# Side-chain swaps in a minibinder against guanine deaminase

The target, a guanine deaminase from Gammaproteobacteria: MHAQFLQQAIDLAIKNVHTGNGGPFGAVICQDNKVIAACSNIVTCSNDPTAHAEITAIRTACKHLNNFQLTDCTLYSSCEPCPMCLGAIYWARLEQVYFACNHLDAAQAGFDDSFIYNEIAVAPEKRTINMQHLEIRNVHEIT

The starting minibinder, 63 residues long: SAALAILKIILKFAKLMQRKGEPMTEAERREARRELERYMSPEEAREIVDMMVRLFRQGKLPR

A model of the two together, with the target as the first chain:
């Protein structure tokens, strides 16, 4: 059962090479062994850098269920989720995740999720993106 | 599965192009086709490789 849905995610990823909609990534979300979302990466066609297959599938499933939580759902991803998608998976409360290609398969050609993990692990002021805590004084405390 | 092997080959060469910032060379395209031909016809392999290069040149092959 899991293998079938994971295979579907892989097939979506391969098919997406031909669509031009985004990268070769696919994701399927199931509830009670029924597919409720089957999505590909649409970053390119939507001009949305966050529209990875997993994000698109989470959004589609939530809309179909009229719920912002997917507590009894399983995600099947063609590839190991990146840090952004991993965060989205936790926010969506997905019960479990299966993936096919791991980070070694993807990183072999040079994409580097480790940069983002390293950035998360350091204090905001040490990050490559200028990021500062700005303290806002309480007007009442002045008086 | 054959689909998983195909996807791994696609990802390998997509990331190669993204890492170097250039489309696949003729030698790299031949290598990609040879790897894909283990699982599909020469015509199917050529179509995939050609589409990947075209999408990359158009800036349409993101992560």
């Amino acid at each position: 059962m899991h293998a079938q849905f994971l295979q579907q995610a892989i097939d979506l990823a391969i098919k997406n090479v031909h669509t031009g909609n985004g990268g070769p990534f696919g994701a399927v979300i199931c509830q009670d062994n029924k597919v409720i979302a089957a999505c590909s990466n649409i970053v390119t066609c939507s001009n949305d850098p966050t529209a990875h297959a997993e994000i698109t599938a989470i959004r589609t499933a939530c809309k179909h269920l009229n719920n912002f939580q997917l507590t009894d759902c399983t995600l099947y991803s063609s590839c190991e989720p990146c840090p952004m998608c991993l965060g989205a998976i936790y926010w969506a409360r997905l019960e479990q995740v299966y993936f096919a290609c791991n980070h070694l398969d993807a990183a072999q050609a040079g994409f580097d999720d480790s940069f983002i993990y390293n950035e998360i692990a350091v204090a905001p002021e040490k990050r490559t993106i200028n990021m500062q805590h700005l303290e806002i004084r309480n007007v009442h405390e002045i008086t | 599965s054959a689909a998983l092997a195909i996807l791994k080959i696609i990802l390998k060469f997509a990331k190669l192009m993204q890492r170097k910032g250039e489309p696949m060379t003729e030698a790299e395209r031949r290598e990609a086709r040879r790897e894909l031909e283990r699982y599909m016809s020469p015509e199917e392999a050529r179509e995939i490789v050609d589409m990947m290069v075209r999408l990359f040149r158009q800036g349409k092959l993101p992560r």

At the outset, the binder's first helix lay along a largely nonpolar target surface that included Ile10, Ile14, Val17, Phe25 and Cys101. Its third helix met the target's Val17 and Gly20, and its C-terminal tail reached the target's Asn41, Thr44 and Asp113.

All structures and binding effects described here were computed, not measured. Each mutant was built from, and compared with, the best design so far, called the working design. Swaps always refer to binder residues.

## Lys15Thr, Ile48Gln and Lys60Leu

Lys15Thr, Ile48Gln and Lys60Leu loosened the binder's predicted hold on the target. In the first helix, position 15 traded the target's Ala106 for Gln108, while Gln48 in the third helix gained a hydrogen bond to target His18. In the tail, Leu60 lost the packing and backbone hydrogen bond that lysine had made with target Thr44. That loss may have mattered, but no swap could be blamed individually.

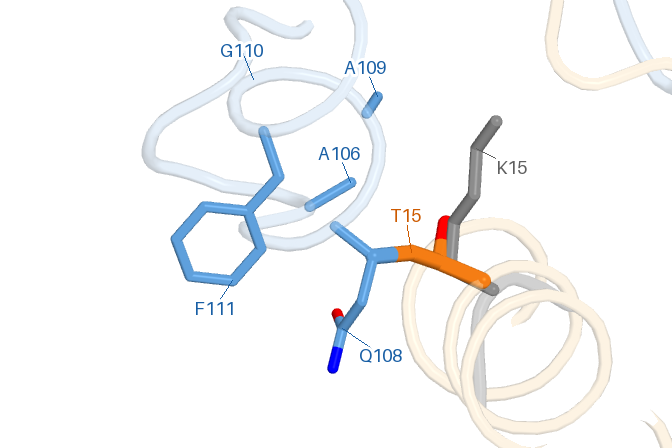
Lys15Thr near target Ala106 and Gln108, with the old side chain gray, the new one orange and target residues blue. Only one of the repeated predictions is pictured each time, with dashes for its possible hydrogen bonds; some don't hold up in repeat predictions, and the text doesn't count them.

## Ala3Val, Leu16Thr and Arg63Trp

Our model estimated that Ala3Val, Leu16Thr and Arg63Trp sharply diminished binding, leaving no reliable bound structure. In the first helix, Ala3 had only grazed the target and Leu16 had made no lasting contact. The terminal Arg63 had formed a salt bridge with target Asp113, which bulky, uncharged tryptophan could not replace. Two new β-branched residues may also have weakened the helix.

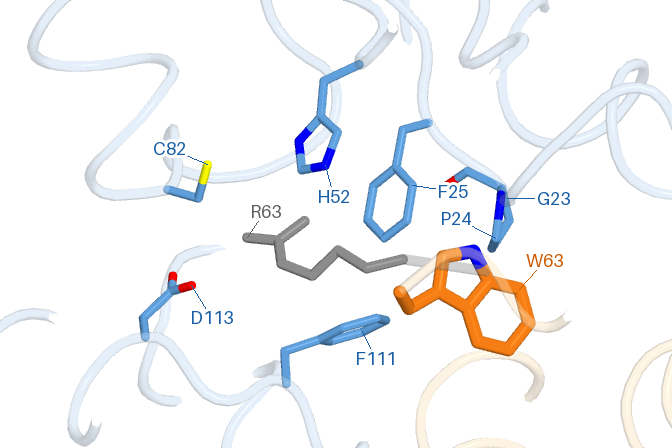
Arg63Trp with target Phe25, His52 and Asp113.

## Arg19Glu and Glu26Lys

With Arg19Glu and Glu26Lys in place, the binder was expected to bind about as before. Position 19, in the first helix, rested on target Ala109 with either charge, and position 26, in the second helix, stayed clear of the target. Neither had a charged partner there, which may explain the tolerance.

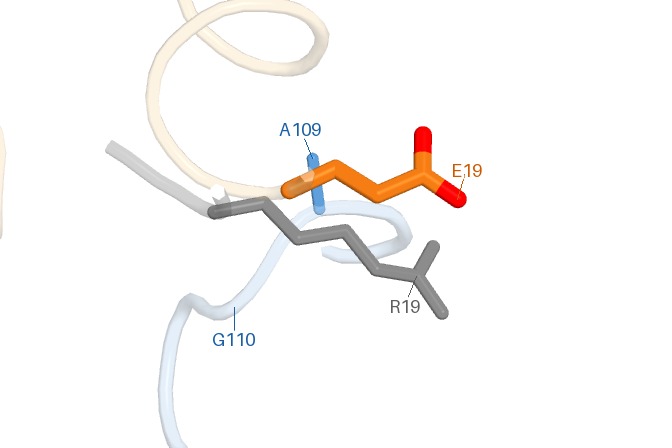
Arg19Glu beside target Ala109 and Gly110.

## Leu11Ala and Leu16Val

Leu11Ala and Leu16Val left the predicted hold far looser, and the binder could not be placed with confidence. Leu11 had packed against the target's Phe25, Cys79 and Cys101, a nonpolar pocket that alanine would leave underfilled. However, both mutants that lost a clear position had also put a β-branched residue at 16, so damage to the first helix was another possibility.

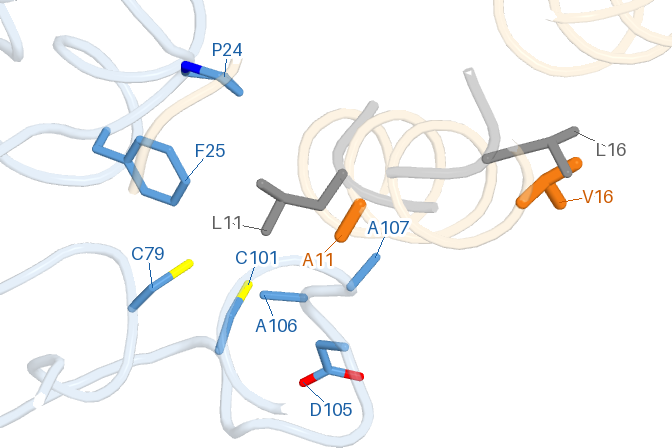
Leu11Ala and Leu16Val, with target Phe25, Cys79 and Cys101.

## Arg19Tyr

Arg19Tyr did not appreciably change estimated binding. Tyrosine gave up arginine's packing on target Ala109 and found no replacement, suggesting that this contact contributed little.

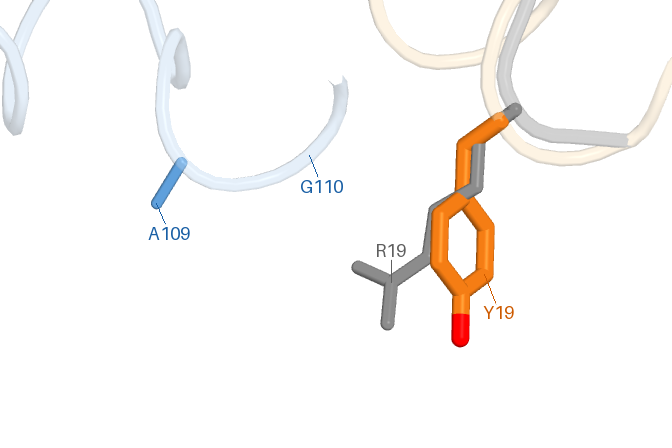
Arg19Tyr near target Ala109 and Gly110.

## Leu55Tyr

Carrying Leu55Tyr, the binder was predicted to bind much the same. In the third helix, leucine had rested on target Gly20. Tyrosine also reached the target's Val17 and Thr19 and hydrogen-bonded to its His18 backbone, but binder Met51 lost Val17. The gains and the loss may have cancelled.

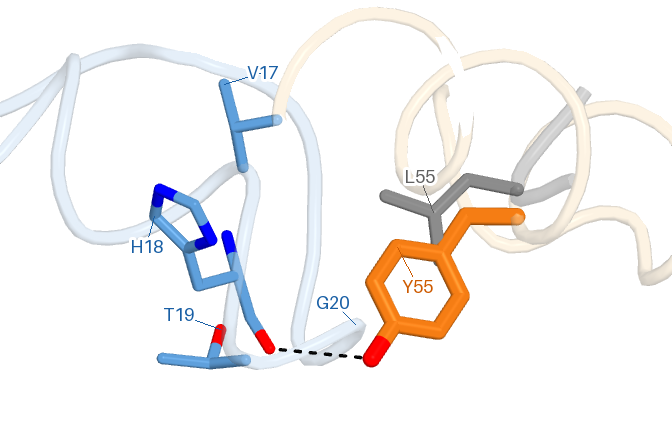
Leu55Tyr with target Val17, His18, Thr19 and Gly20.

## Ile48Asp

Ile48Asp left the modelled hold essentially as it was. Isoleucine had brushed the target's Val17 and His18, whereas aspartate hydrogen-bonded to that histidine. Such a bond replaces bonds to water, so its net benefit may have been small.

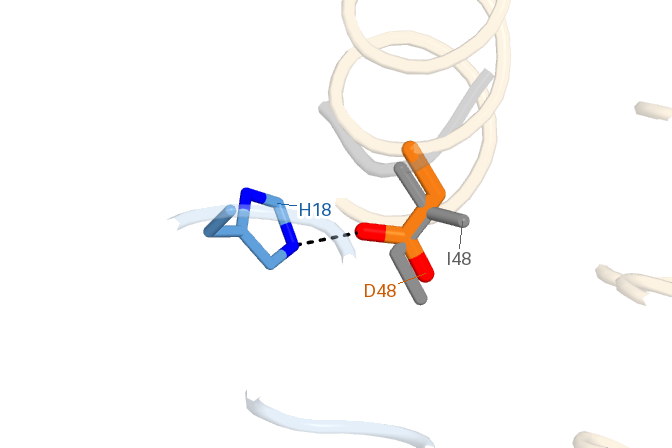
Ile48Asp beside target His18.

## Pro62Ile

Our model estimated that Pro62Ile boosted binding. In the tail, proline had packed against the target's Gly22, Gly23 and Val43. Isoleucine packed on target Thr44 instead and formed a backbone-to-backbone hydrogen bond with Gly23. Proline restricts the chain and lacks an amide hydrogen, so its removal probably let the tail settle differently.

Contacts shifted elsewhere too: binder Lys15 gained a hydrogen bond to the target's Gln108 backbone, while binder Lys60 lost its bond to Thr44. This mutant became the working design.

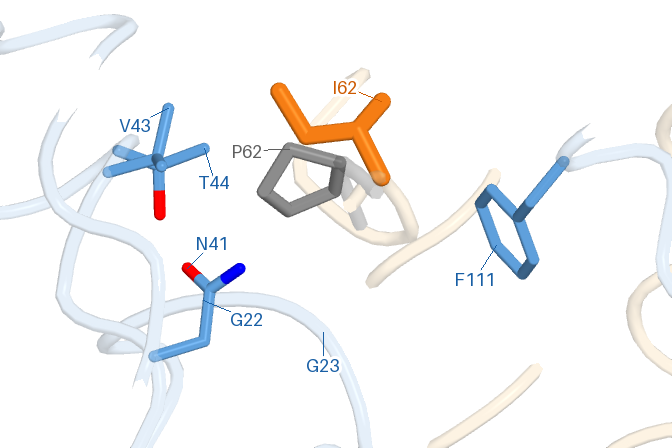
Pro62Ile with target Gly22, Gly23, Val43 and Thr44.

## Ala3Leu and Leu61Val

With Ala3Leu and Leu61Val, the binder was expected to bind far worse. Leu3 gained packing on target Ile14, but Val61 lost leucine's light touch on the target's Pro24 and Phe111. Both ends of the binder suffered, as Ser1 lost its hydrogen bond to target Gln7 and Ile62 left target Thr44. These changes did not reveal which swap was responsible.

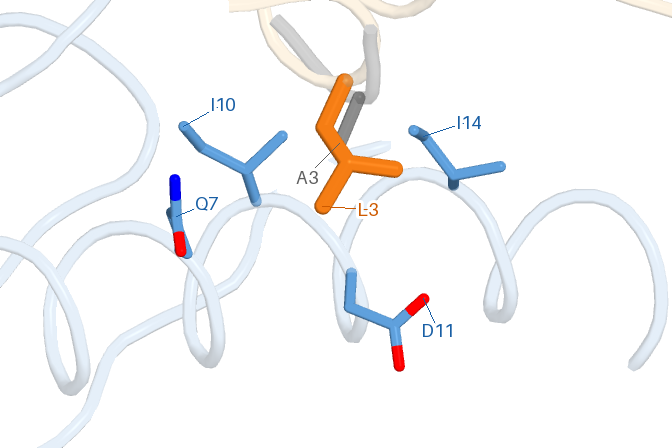
Ala3Leu beside target Gln7, Ile10, Asp11 and Ile14.

## Ala3Gln, Lys8Arg and Glu47Asn

Ala3Gln, Lys8Arg and Glu47Asn left the predicted hold about level. Positions 3 and 47 remained on the fringe of the interface, and Arg8 only skimmed target Cys101, where lysine had packed. The binder's first helix shed some packing as its third helix gained some, possibly an even trade.

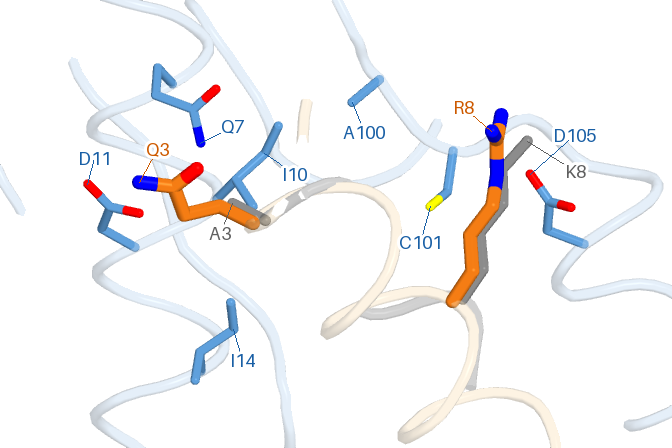
Ala3Gln and Lys8Arg, with target Gln7, Ile14, Cys101 and Asp105.

## Gln18His and Ile48Leu

By our model's estimate, Gln18His and Ile48Leu strengthened binding. The binder's new His18, in the first helix, packed on the target's Gln108 and Ala109, while Leu48 packed on the target's Val17 and His18. Both positions had previously made only glancing contact, so a closer fit seemed a likely reason, though the credit could not be divided. Binder Arg63 also gained a salt bridge to target Glu54, and binder Lys15 let go of Gln108. Both swaps entered the working design.

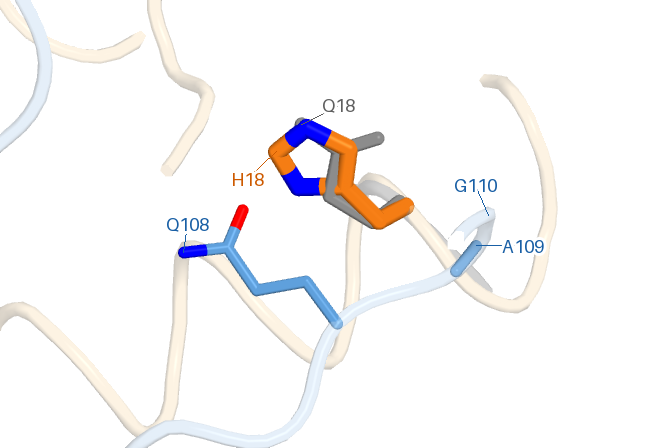
Gln18His with target Gln108, Ala109 and Gly110.

## Ile62Asp

With Ile62Asp in place, the binder was predicted to bind about equally well. Aspartate gave up the packing on target Thr44, and binder Arg63 lost its bridge to Glu54. This suggested that the earlier gain at position 62 owed more to removing proline than to adding a hydrophobic side chain.

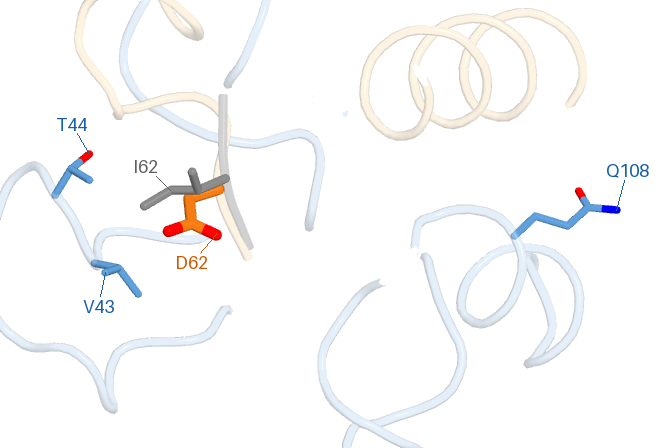
Ile62Asp near target Val43 and Thr44.

## Leu48Gln

Leu48Gln loosened the computed hold. Glutamine kept the packing on target His18 and added a hydrogen bond to it, but lost target Val17. As with aspartate, a polar bond here brought no net gain, and leucine's nonpolar shape apparently suited the spot better.

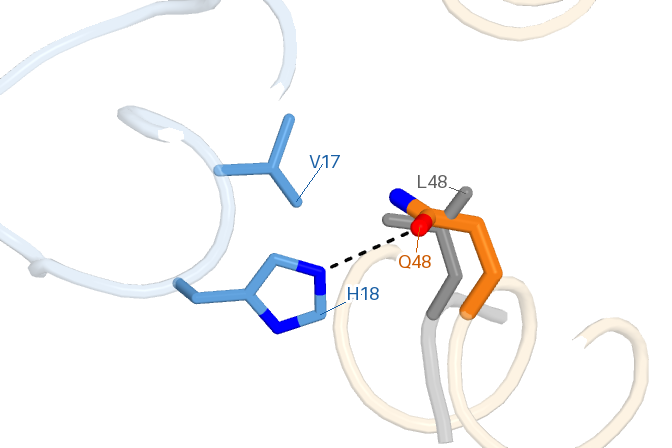
Leu48Gln beside target Val17 and His18.

## Met40Thr, Glu44Val and Met51Ala

Our model estimated that Met40Thr, Glu44Val and Met51Ala improved binding. Position 40, in a loop, stayed out of contact, and Val44 in the third helix just reached target His18. Ala51 packed on the target's Val17 and His18, which the longer methionine had by then only brushed.

Binder Glu47 gained a hydrogen bond to that histidine, although binder Leu48 left Val17 and binder His18 left Gln108. A smaller side chain may have let the helix sit closer, but Met51Ala was never tested alone. All three swaps joined the working design.

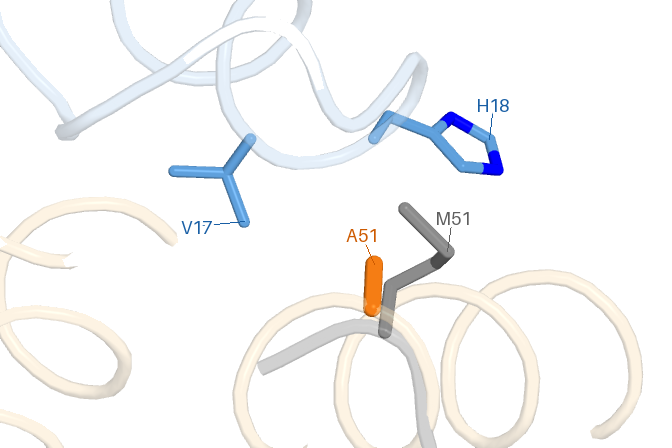
Met51Ala with target Val17 and His18.

## Leu55Phe and Gly59Ser

With Leu55Phe and Gly59Ser, the binder was expected to bind much more weakly. Phe55 exchanged leucine's contacts with the target's Val17 and Gly20 for Gly23, keeping Gly22. Ser59 stayed marginal, but binder Lys60 and Ile62 both came off target Thr44, and binder Glu47 lost its hydrogen bond. Tyrosine had been tolerated at 55 in an earlier design, so ring size alone was a doubtful explanation. The loop may have needed glycine's flexibility.

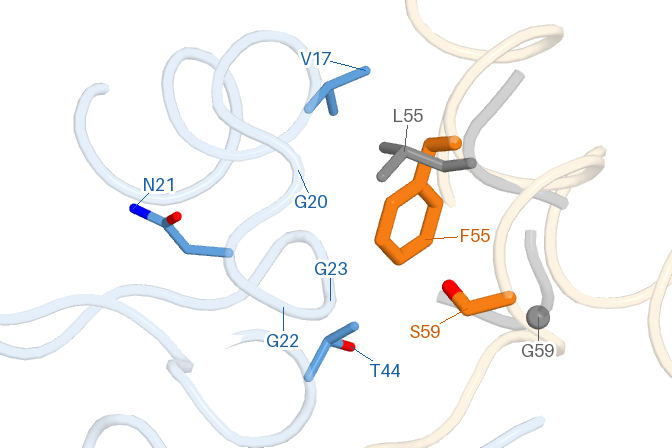
Leu55Phe and Gly59Ser, with target Val17, Gly20, Gly22 and Thr44.

## Ala3Met

Ala3Met left the predicted hold about where it was. Methionine packed on the target's Gln7 and Ile14, which alanine had scarcely reached. Extra contact at this end of the helix seemed to be worth little.

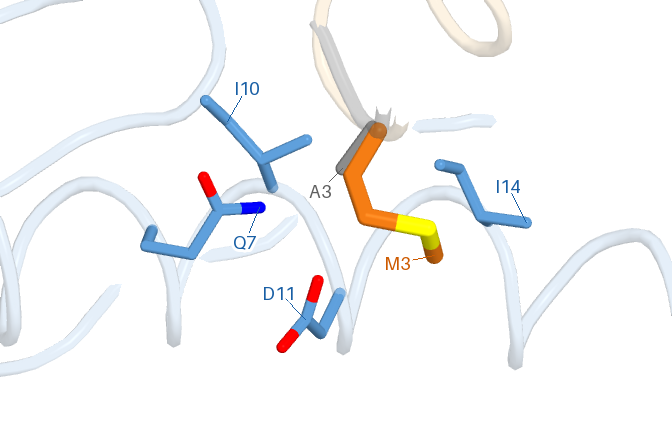
Ala3Met beside target Gln7 and Ile14.

## Ile62Met and Arg63Pro

Ile62Met and Arg63Pro made little difference to estimated binding. Met62 kept the packing on target Thr44. Arg63 had reached the target's His52, Glu80, Cys82 and Asp113, and proline lost all of these, yet it kept Phe25 and the backbone hydrogen bond to Asn41 and added Phe111. Packing on these aromatic rings may have compensated. The salt bridge was evidently dispensable in this mutant.

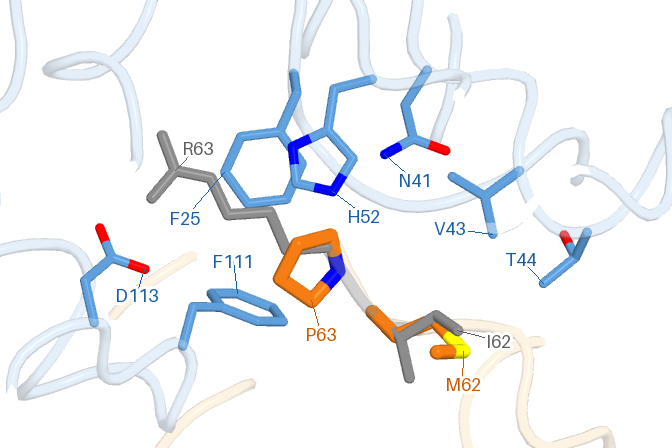
Arg63Pro and Ile62Met, with target Phe25, Asn41, Thr44, Phe111 and Asp113.

## Leu7Met, Lys15Thr and Leu48His

With Leu7Met, Lys15Thr and Leu48His, the binder was predicted to bind far worse. Met7, in the first helix, kept the target's Ile10 and Ile14 but left Cys101 for Ala13 and Pro24. Thr15 hydrogen-bonded to the target backbone at Ala107, where lysine had used Leu104. His48 bonded to target His18, while binder Glu47 lost its own bond to that residue. Contacts remained plentiful and did not readily explain so large a drop.

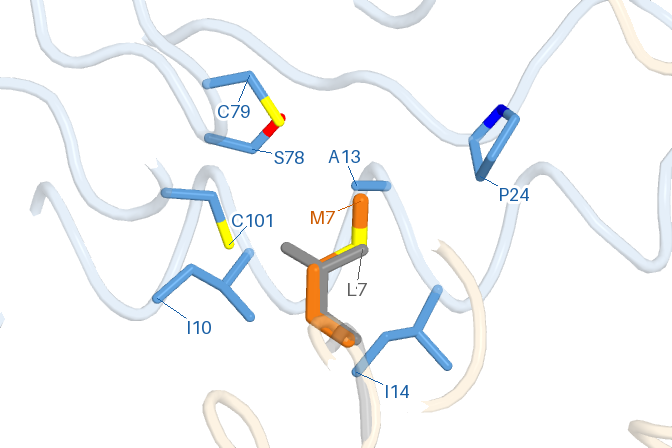
Leu7Met with target Ile10, Ala13, Ile14, Pro24 and Cys101.

## Leu7Gln, Glu47Val and Arg63Asn

Leu7Gln, Glu47Val and Arg63Asn greatly loosened the modelled hold. Gln7 hydrogen-bonded to the target's Ser78 and Pro24 backbone but lost Ile14. Val47 replaced a hydrogen bond to target His18 with packing, and Asn63 kept the target's Phe25, Asn41 and His52 but lost the Asp113 salt bridge. Burying a polar amide in leucine's nonpolar site was a plausible cost, though the swaps were not separated.

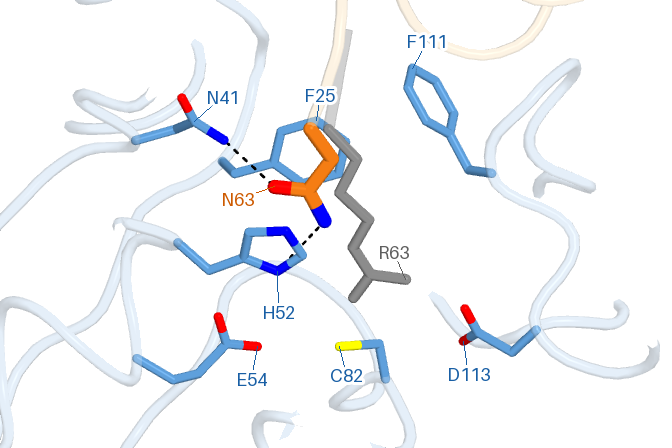
Arg63Asn with target Phe25, Asn41, His52 and Asp113.

## The resulting design

The best design overall carried Gln18His, Met40Thr, Glu44Val, Ile48Leu, Met51Ala and Pro62Ile. It was predicted to bind far better than the starting design, with a confidently modelled interface.

Its sequence: SAALAILKIILKFAKLMHRKGEPMTEAERREARRELERYTSPEVARELVDAMVRLFRQGKLIR

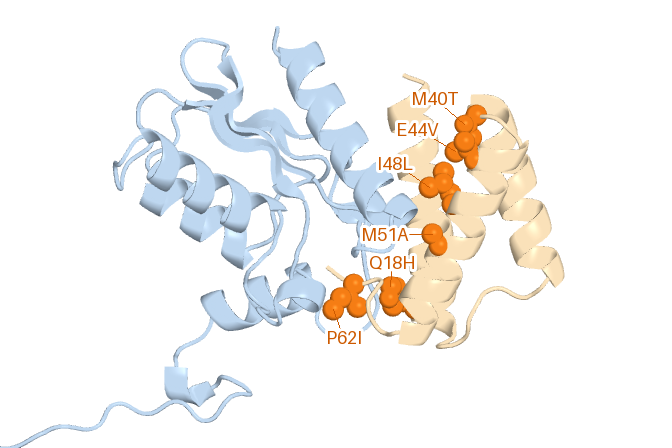
The whole complex, with the target pale blue, the binder pale orange and side chains that differ from the start as orange spheres.

## What this target wants from a binder

The predictions favored a nonpolar first-helix face, with binder Leu4, Ile6, Leu7, Ile10 and Leu11 covering the target's Ile10, Ile14, Pro24 and Cys101. Mutants replacing Leu7, Leu11, Lys15 or Leu16 all fared worse, though always with other swaps present. Positions 3 and 19 tolerated varied side chains.

Around the target's Val17, His18 and Gly20, the predictions favored close packing from the third helix: leucine at 48 and 55, and alanine at 51, with Glu47 supplying a hydrogen bond. The evidence for Ala51, as for binder His18, came from combined swaps. Polar residues at 48 added hydrogen bonds without improving predicted binding.

In the tail, the predictions favored avoiding proline at 62, where isoleucine, aspartate and methionine all served, and cautioned against disturbing Gly59, Lys60 or Leu61. Arg63 reached the target's Phe25, Asn41, His52 and Asp113, although a mutant with proline there did about as well. Throughout, added contacts alone were a poor guide to predicted binding.